Client: The target is the flagellar protein FliT from Planococcaceae.

Target sequence: MAATEHPLVTVTSQLNAICDQTLANLNADSLDVGIENLQQVLLQRQALLDNWNREPIKGFVELNQQVQKKMERIFAHTAEQVRSVREKQVASKAYRQQADVQGSFFDSRE

Starting binder: QEEEEEEEDFLKEFFKMFKRIYEDEDLDEEEKEERLKKAFEKLKKYVQKYFNGDLADILFKLVELFYEYFKWNLKLK

A model of the two together, with the target as the first chain:
């Protein structure tokens, strides 16, 4: 009789796990995969939420807060990476003005 | 350089604003959703204006994903 977990808890636990996997490896390729995985599970969650009559579900609020914090961390890290790329582009532009005299050019590891 | 500092402040202020709207007990779900939508639209325009490339596309997808997640989280009590 250990009853089946509520479907909303199941899919939100899946989101939580995918967030953990994404946070474990934050390079661009892994982020893109992580986002696709989150989108697929989020669609399932949205369908369940549409049919949810707002009955209390044990542990669900806390689980959602955990996922929210992890998604915020993923977002903040991605935004930091985007800012870092922009800073390198600005520095590379300044370097290119000098390098038009001296000439070297192609290391964009980021 | 001042623009880069303002950019950092903008993102930090965005998360503070987001948290404030989400936690505001005086707003109902629809008011919160509308304010969050406007906030995310501002972030999206900021990203589109100042960034391009793969990471900017990823950030844009995250903005949409994050908005959709929080829109539904407003139904939680």
């Amino acid at each position: 009789m250990a009853a089946t977990e509520h479907p909303l808890v199941t899919v939100t636990s899946q989101l939580n796990a995918i967030c953990d996997q994404t946070l474990a490896n934050l390079n661009a390729d892994s982020l893109d995969v992580g986002i696709e995985n989150l989108q697929q599970v989020l669609l399932q969650r949205q369908a369940l939420l549409d049919n949810w009559n707002r009955e209390p579900i044990k542990g669900f609020v806390e689980l959602n807060q955990q996922v929210q914090k992890k998604m915020e961390r993923i977002f903040a890290h991605t935004a930091e990476q985007v800012r870092s790329v922009r800073e390198k582009q600005v520095a590379s532009k300044a370097y290119r003005q000098q390098a038009d005299v001296q000439g070297s050019f192609f290391d964009s590891r980021e | 350089q001042e623009e880069e500092e303002e950019e950092e402040d903008f993102l930090k202020e965005f998360f503070k604003m987001f948290k404030r709207i989400y936690e505001d007990e005086d707003l109902d779900e629809e008011e919160k959703e509308e304010r969050l939508k406007k906030a995310f639209e501002k972030l999206k325009k900021y990203v589109q204006k100042y960034f391009n490339g793969d990471l900017a596309d990823i950030l844009f997808k995250l903005v949409e994903l994050f908005y959709e997640y929080f829109k539904w989280n407003l139904k939680l009590k």

Consultant: Every structure and binding outcome discussed here is computed, not measured.

Client: What does K75I do? The binder's Lys75, in helix 3, only grazes the target's Asp50 and Arg54.

Consultant: Predicted binding is essentially unchanged, so the starting design stays. Ile75 rests against the target's Leu49, Trp52 and Arg54, but this added nonpolar contact brings no clear advantage.

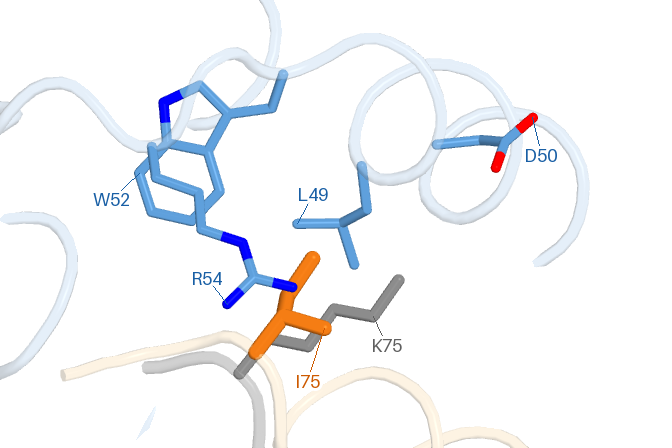
K75I near the target's Leu49, Asp50, Trp52 and Arg54, with the old side chain gray, the new one orange and target residues blue. Here and below, any dashes link polar atoms that lie close in one sampled model; the text counts only contacts that most of the models share.

Client: And L76I? Leu76 sits in the binder's tail, just past helix 3, against the target's Trp52 and Phe60.

Consultant: That gives a large predicted gain and becomes the best design so far. Ile76 keeps Phe60 and trades Trp52 for Leu49. Isoleucine branches closer to the backbone than leucine, which may fit this hydrophobic patch better. Contacts also shift far away, with the binder's Glu7 and Tyr50 settling against the target's Arg86, so the benefit may not be purely local.

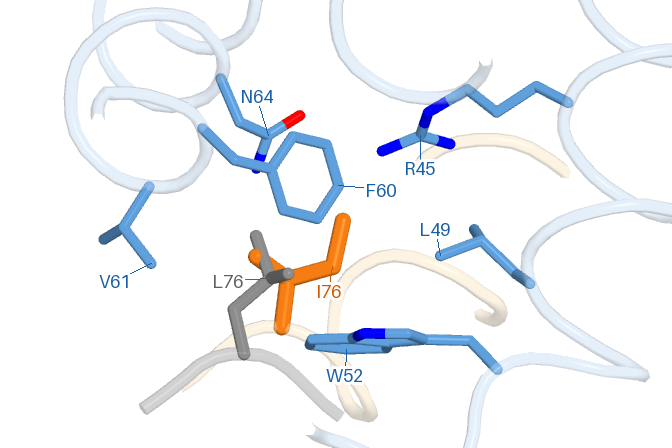
L76I among the target's Leu49, Trp52, Phe60 and their neighbours.

Client: With Ile76 in place, what about L11I? The binder's Leu11, in helix 1, lightly touches the target's Ala79.

Consultant: The same kind of swap makes no real difference to predicted affinity here, and Leu11 stays. Ile11 brushes Ala79 and Arg83. Such loose contact probably leaves little for a change in branching to affect.

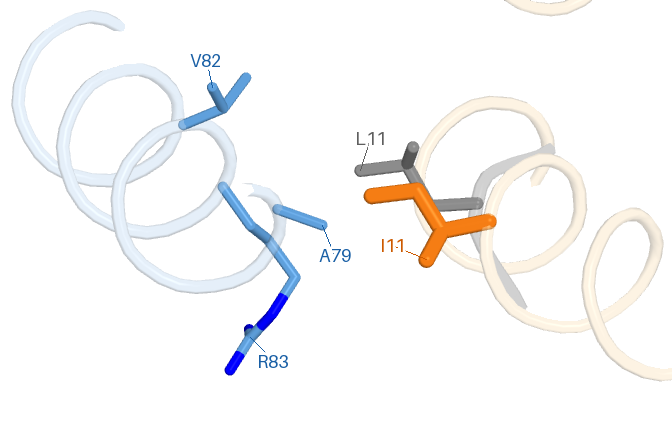
L11I beside the target's Ala79, Val82 and Arg83.

Client: How does I76A fare? The binder's Ile76 lies against the target's Leu49 and Phe60.

Consultant: The modelled interaction gets weaker, so Ile76 is kept. Ala76 touches Trp52 and Phe60 but loses Leu49, and a methyl group presumably fills little of the patch. Both leucine and alanine favor Trp52 over Leu49 and both trail isoleucine, which suggests that shape matters as well as size.

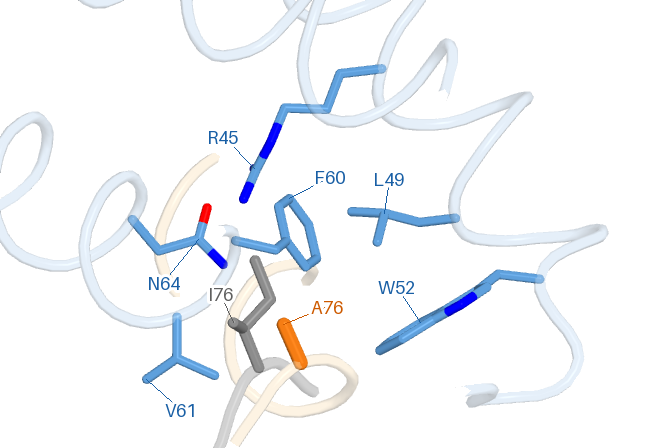
L76's replacement changed by I76A, near the target's Leu49, Trp52 and Phe60.

Client: What happens with L11D, which puts a charge where the binder's Leu11 skims the target's Ala79?

Consultant: Predicted binding holds level, and the substitution is not adopted. Asp11 comes near Ala79, Arg83 and Arg86, but only faintly, with no salt bridge to either arginine. The position seems peripheral enough to tolerate an acid.

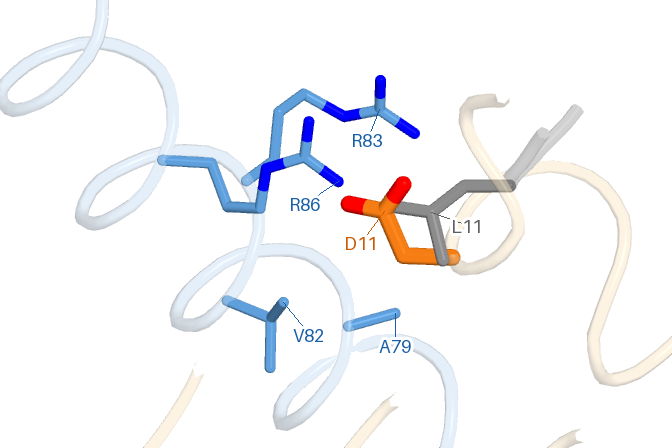
L11D with the target's Ala79, Val82, Arg83 and Arg86.

Client: What about I58L? The binder's Ile58, in helix 3, contacts the target's Ala28 and Leu31.

Consultant: Predicted affinity increases, making this the best design so far. Leu58 lies against Asp32 and Ile35 instead, while the binder's Leu11 picks up the target's Val82. Leucine carries its branch farther from the backbone and generally suits a helix better, and either property could help it sit along this target helix.

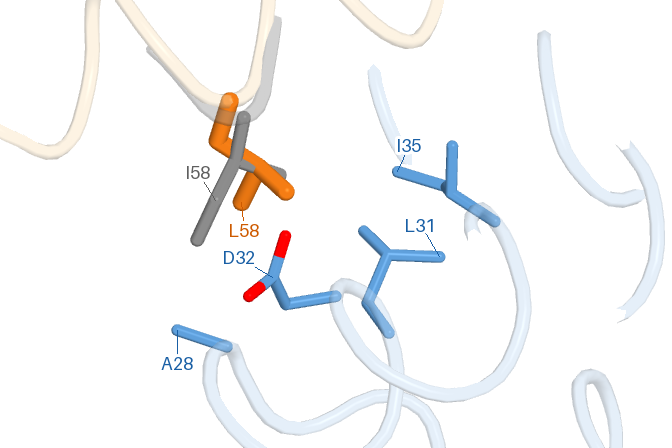
I58L alongside the target's Ala28, Leu31, Asp32 and Ile35.

Client: How about K75N? In the design with Leu58 and Ile76, the binder's Lys75 hydrogen-bonds to the backbone of the target's Leu49 and Trp52 and leans on Trp52 and Arg54.

Consultant: There is a large predicted loss, so Lys75 remains. Asn75 keeps only a slight touch on Arg54, and the salt bridge from the binder's Glu29 to that arginine also disappears. Since isoleucine was tolerated earlier, the likely problem is less the missing charge than a short polar side chain that cannot cover Trp52.

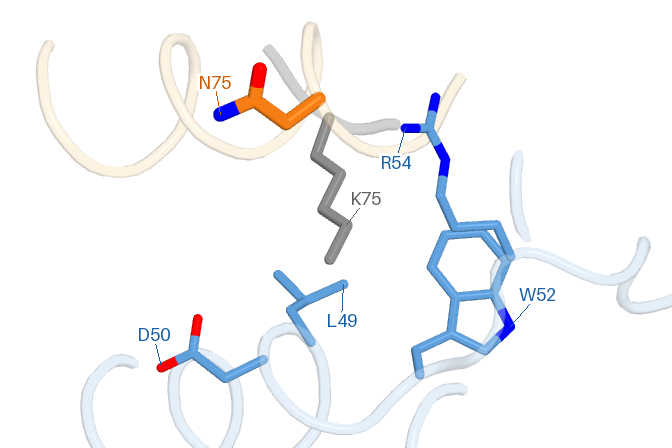
K75N near the target's Leu49, Asp50, Trp52 and Arg54.

Client: And L58N, where the binder's Leu58 meets the target's Asp32 and Ile35?

Consultant: Predicted binding is reduced, and Leu58 is retained. Asn58 contacts only Leu31. Its amide gains no hydrogen bond to the target in return for the lost nonpolar surface, which probably makes it a poor match for this largely hydrophobic stretch.

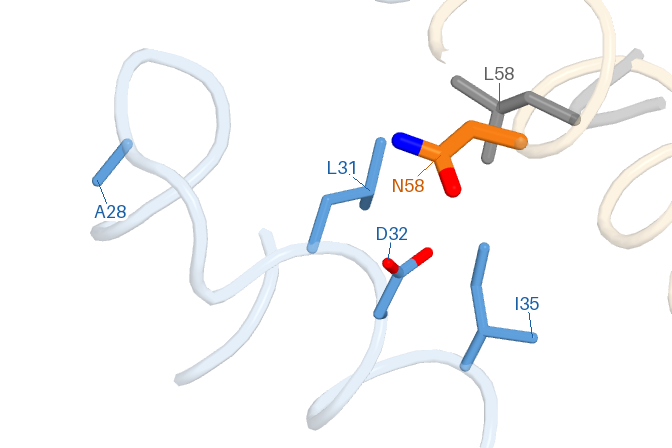
L58N with the target's Ala28, Leu31, Asp32 and Ile35.

Client: What does F14W do? The binder's Phe14, in helix 1, rests on the target's Phe75.

Consultant: The modelled interaction gets stronger, and this is now the best design so far. Trp14 has the same partner, which its broader ring may cover more fully. The binder's Lys19 also comes to lie against the target's Glu72, though some contacts from helix 3 are lost, so the explanation is tentative.

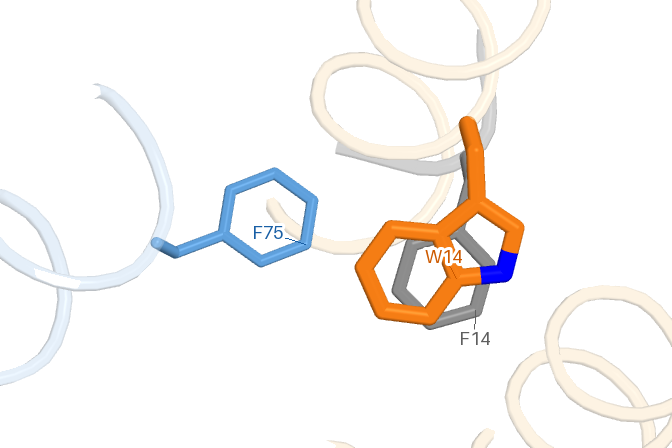
F14W next to the target's Phe75.

Client: Carrying Trp14 forward, what about L62I? The binder's Leu62, in helix 3, touches the target's Ile35 and Thr78.

Consultant: It yields neither a predicted gain nor a loss, so Leu62 stays. Ile62 keeps both partners and adds Leu31, while the binder's Leu58 loses Leu31 and Ala28. The two neighbours appear simply to redistribute the same surface.

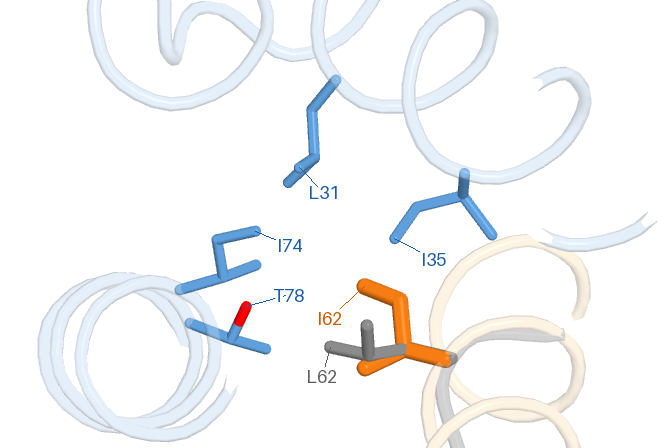
L62I among the target's Leu31, Ile35, Ile74 and Thr78.

Client: E64K reverses a charge in helix 3, where the binder's Glu64 has no lasting contact with the target. What follows?

Consultant: Predicted affinity stays about the same, and Glu64 is kept. Lys64 finds no steady partner either, so the charge here probably matters little to the interface.

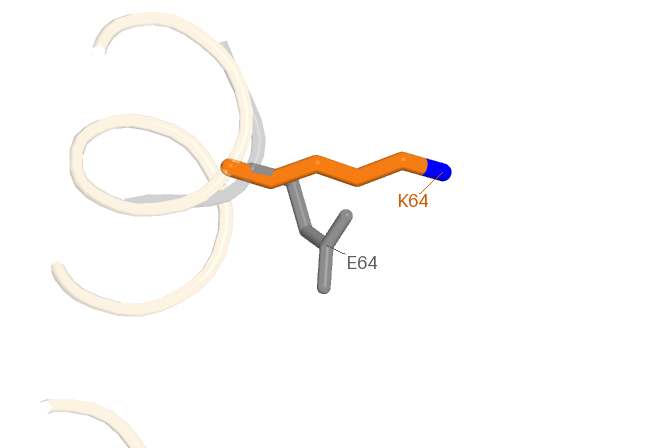
E64K, with no target residue close enough to be drawn.

Client: How does W72Q fare? The binder's Trp72, in helix 3, spreads over the target's Gln46, Leu49 and Asp50.

Consultant: Predicted affinity decreases, so Trp72 stays. Gln72 still touches Gln46 and Leu49, and it forms hydrogen bonds to Arg45, Gln46 and the backbone of Leu42. However, it loses Asp50, and the binder's Lys75 loses its bond to the backbone of the target's Trp52. New hydrogen bonds must compete with water, and here they apparently fail to replace a broad aromatic surface.

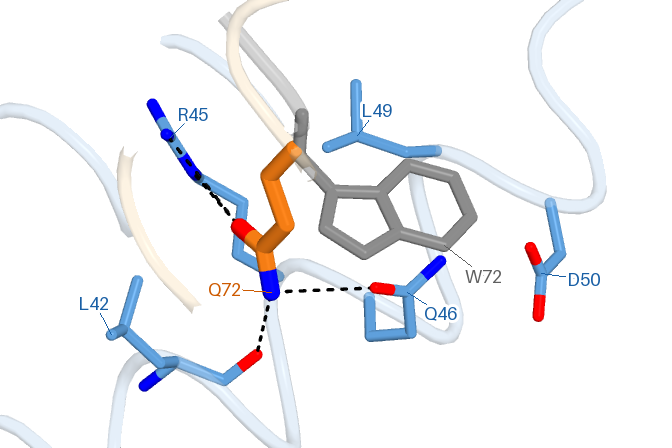
W72Q with the target's Leu42, Arg45, Gln46, Leu49 and Asp50.

Client: What does K75I do in the present background? The binder's Lys75 now bonds to the backbone of the target's Leu49 and Trp52 and lies along Trp52 and Arg54.

Consultant: Once again predicted binding is unchanged, and lysine is retained. Ile75 gives up the hydrogen bonds but sits against Leu49, Trp52 and Arg54. Nonpolar contact seems to make up the difference.

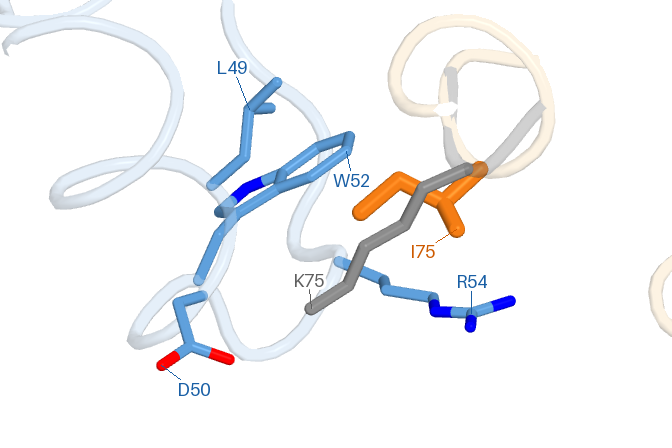
K75I beside the target's Leu49, Asp50, Trp52 and Arg54.

Client: And K75M, replacing that same lysine and its contacts with the target's Leu49, Trp52 and Arg54?

Consultant: The modelled interaction is about as strong as before, so Lys75 stays. Met75 touches the same residues as isoleucine. Lysine, isoleucine and methionine all offer a substantial nonpolar stretch to lay against the target's Trp52, and that is plausibly what asparagine lacks.

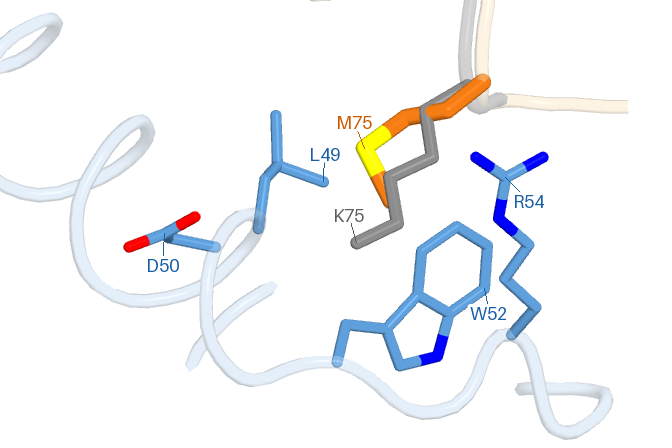
K75M near the target's Leu49, Asp50, Trp52 and Arg54.

Client: What about F15Y? The binder's Phe15, in helix 1, contacts the target's Glu72 and Phe75.

Consultant: There is no appreciable change in predicted affinity, and Phe15 is kept. Tyr15 preserves both contacts and adds a hydrogen bond to Glu72, but the binder's Lys19 no longer lies against that glutamate. One interaction may just displace another.

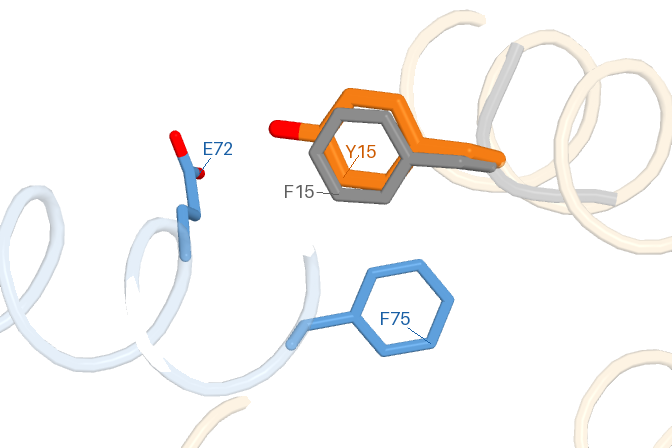
F15Y with the target's Glu72 and Phe75.

Client: How does K19N turn out? The binder's Lys19, in helix 1, lies against the target's Glu72 and forms a salt bridge with it.

Consultant: The result is a predicted loss, so Lys19 remains. Asn19 has no steady contact with the target, and the binder's Phe15 also loses Glu72. Asparagine is shorter and neutral, so it probably lacks both the reach and the charge to hold the glutamate.

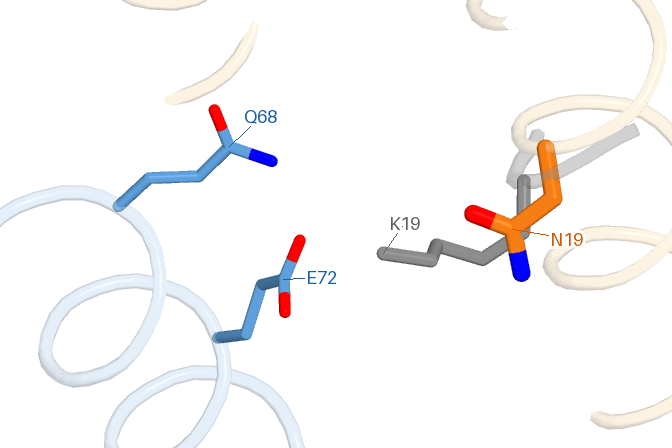
K19N near the target's Gln68 and Glu72.

Client: And E8R? The binder's Glu8, in helix 1, is only in marginal contact with the target's Arg83.

Consultant: Predicted binding is unchanged, and Glu8 stays. Arg8 is just as loosely associated with Arg83. Like charges might be expected to repel, but these flexible side chains can probably avoid each other.

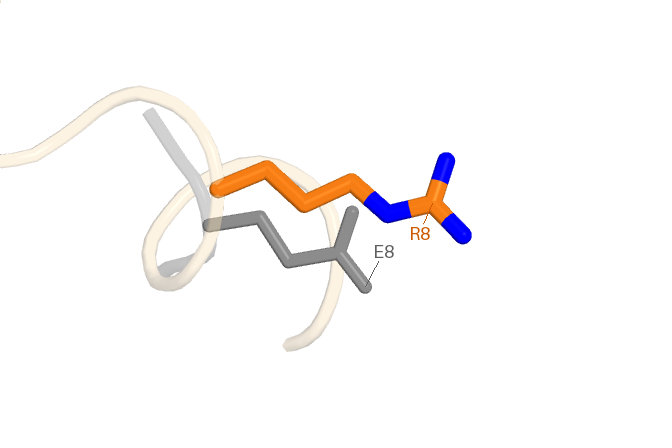
E8R, with no target residue near enough to be drawn.

Client: Which design comes out best overall?

Consultant: It is F14W+I58L+L76I, which shows a large predicted gain over the start and has a confidently modelled interface.

Final sequence: QEEEEEEEDFLKEWFKMFKRIYEDEDLDEEEKEERLKKAFEKLKKYVQKYFNGDLADLLFKLVELFYEYFKWNLKIK

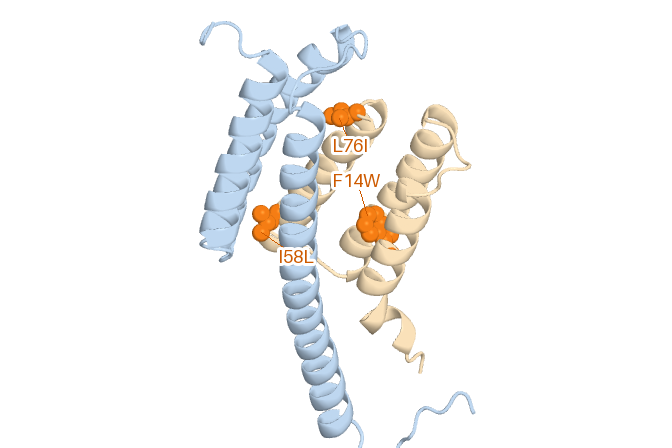
The whole final complex, with the target pale blue, the binder pale orange and the side chains that differ from the start as orange spheres.

Client: So what does this target want from a binder?

Consultant: The predictions favor a long, mostly hydrophobic face on the binder's helix 3 and tail, with side chains matched in shape. At position 76 they favor isoleucine over leucine or alanine, against the target's Leu49 and Phe60. At 58 they favor leucine, beside the target's Ala28, Leu31 and Asp32. Position 72 does better with a broad aromatic ring than with glutamine, 62 accepts leucine or isoleucine, and 75 needs enough nonpolar length to cover the target's Trp52.

Between these, the binder's Leu65, Phe66, Tyr69 and Phe70 gather around the target's Met71, and Asn73 hydrogen-bonds to the target's Arg45 and Asn64. They look central, but no substitution tests them.

On helix 1, the predictions favor tryptophan at 14 and accept phenylalanine or tyrosine at 15, both against the target's Phe75. They also favor a long, positive side chain at 19 for the target's Glu72. Binder positions 8, 11 and 64 tolerate the changes tried and offer no predicted gain.

The things to avoid are asparagine at 19, 58 or 75, shrinking position 76, and giving up broad nonpolar contact for extra hydrogen bonds.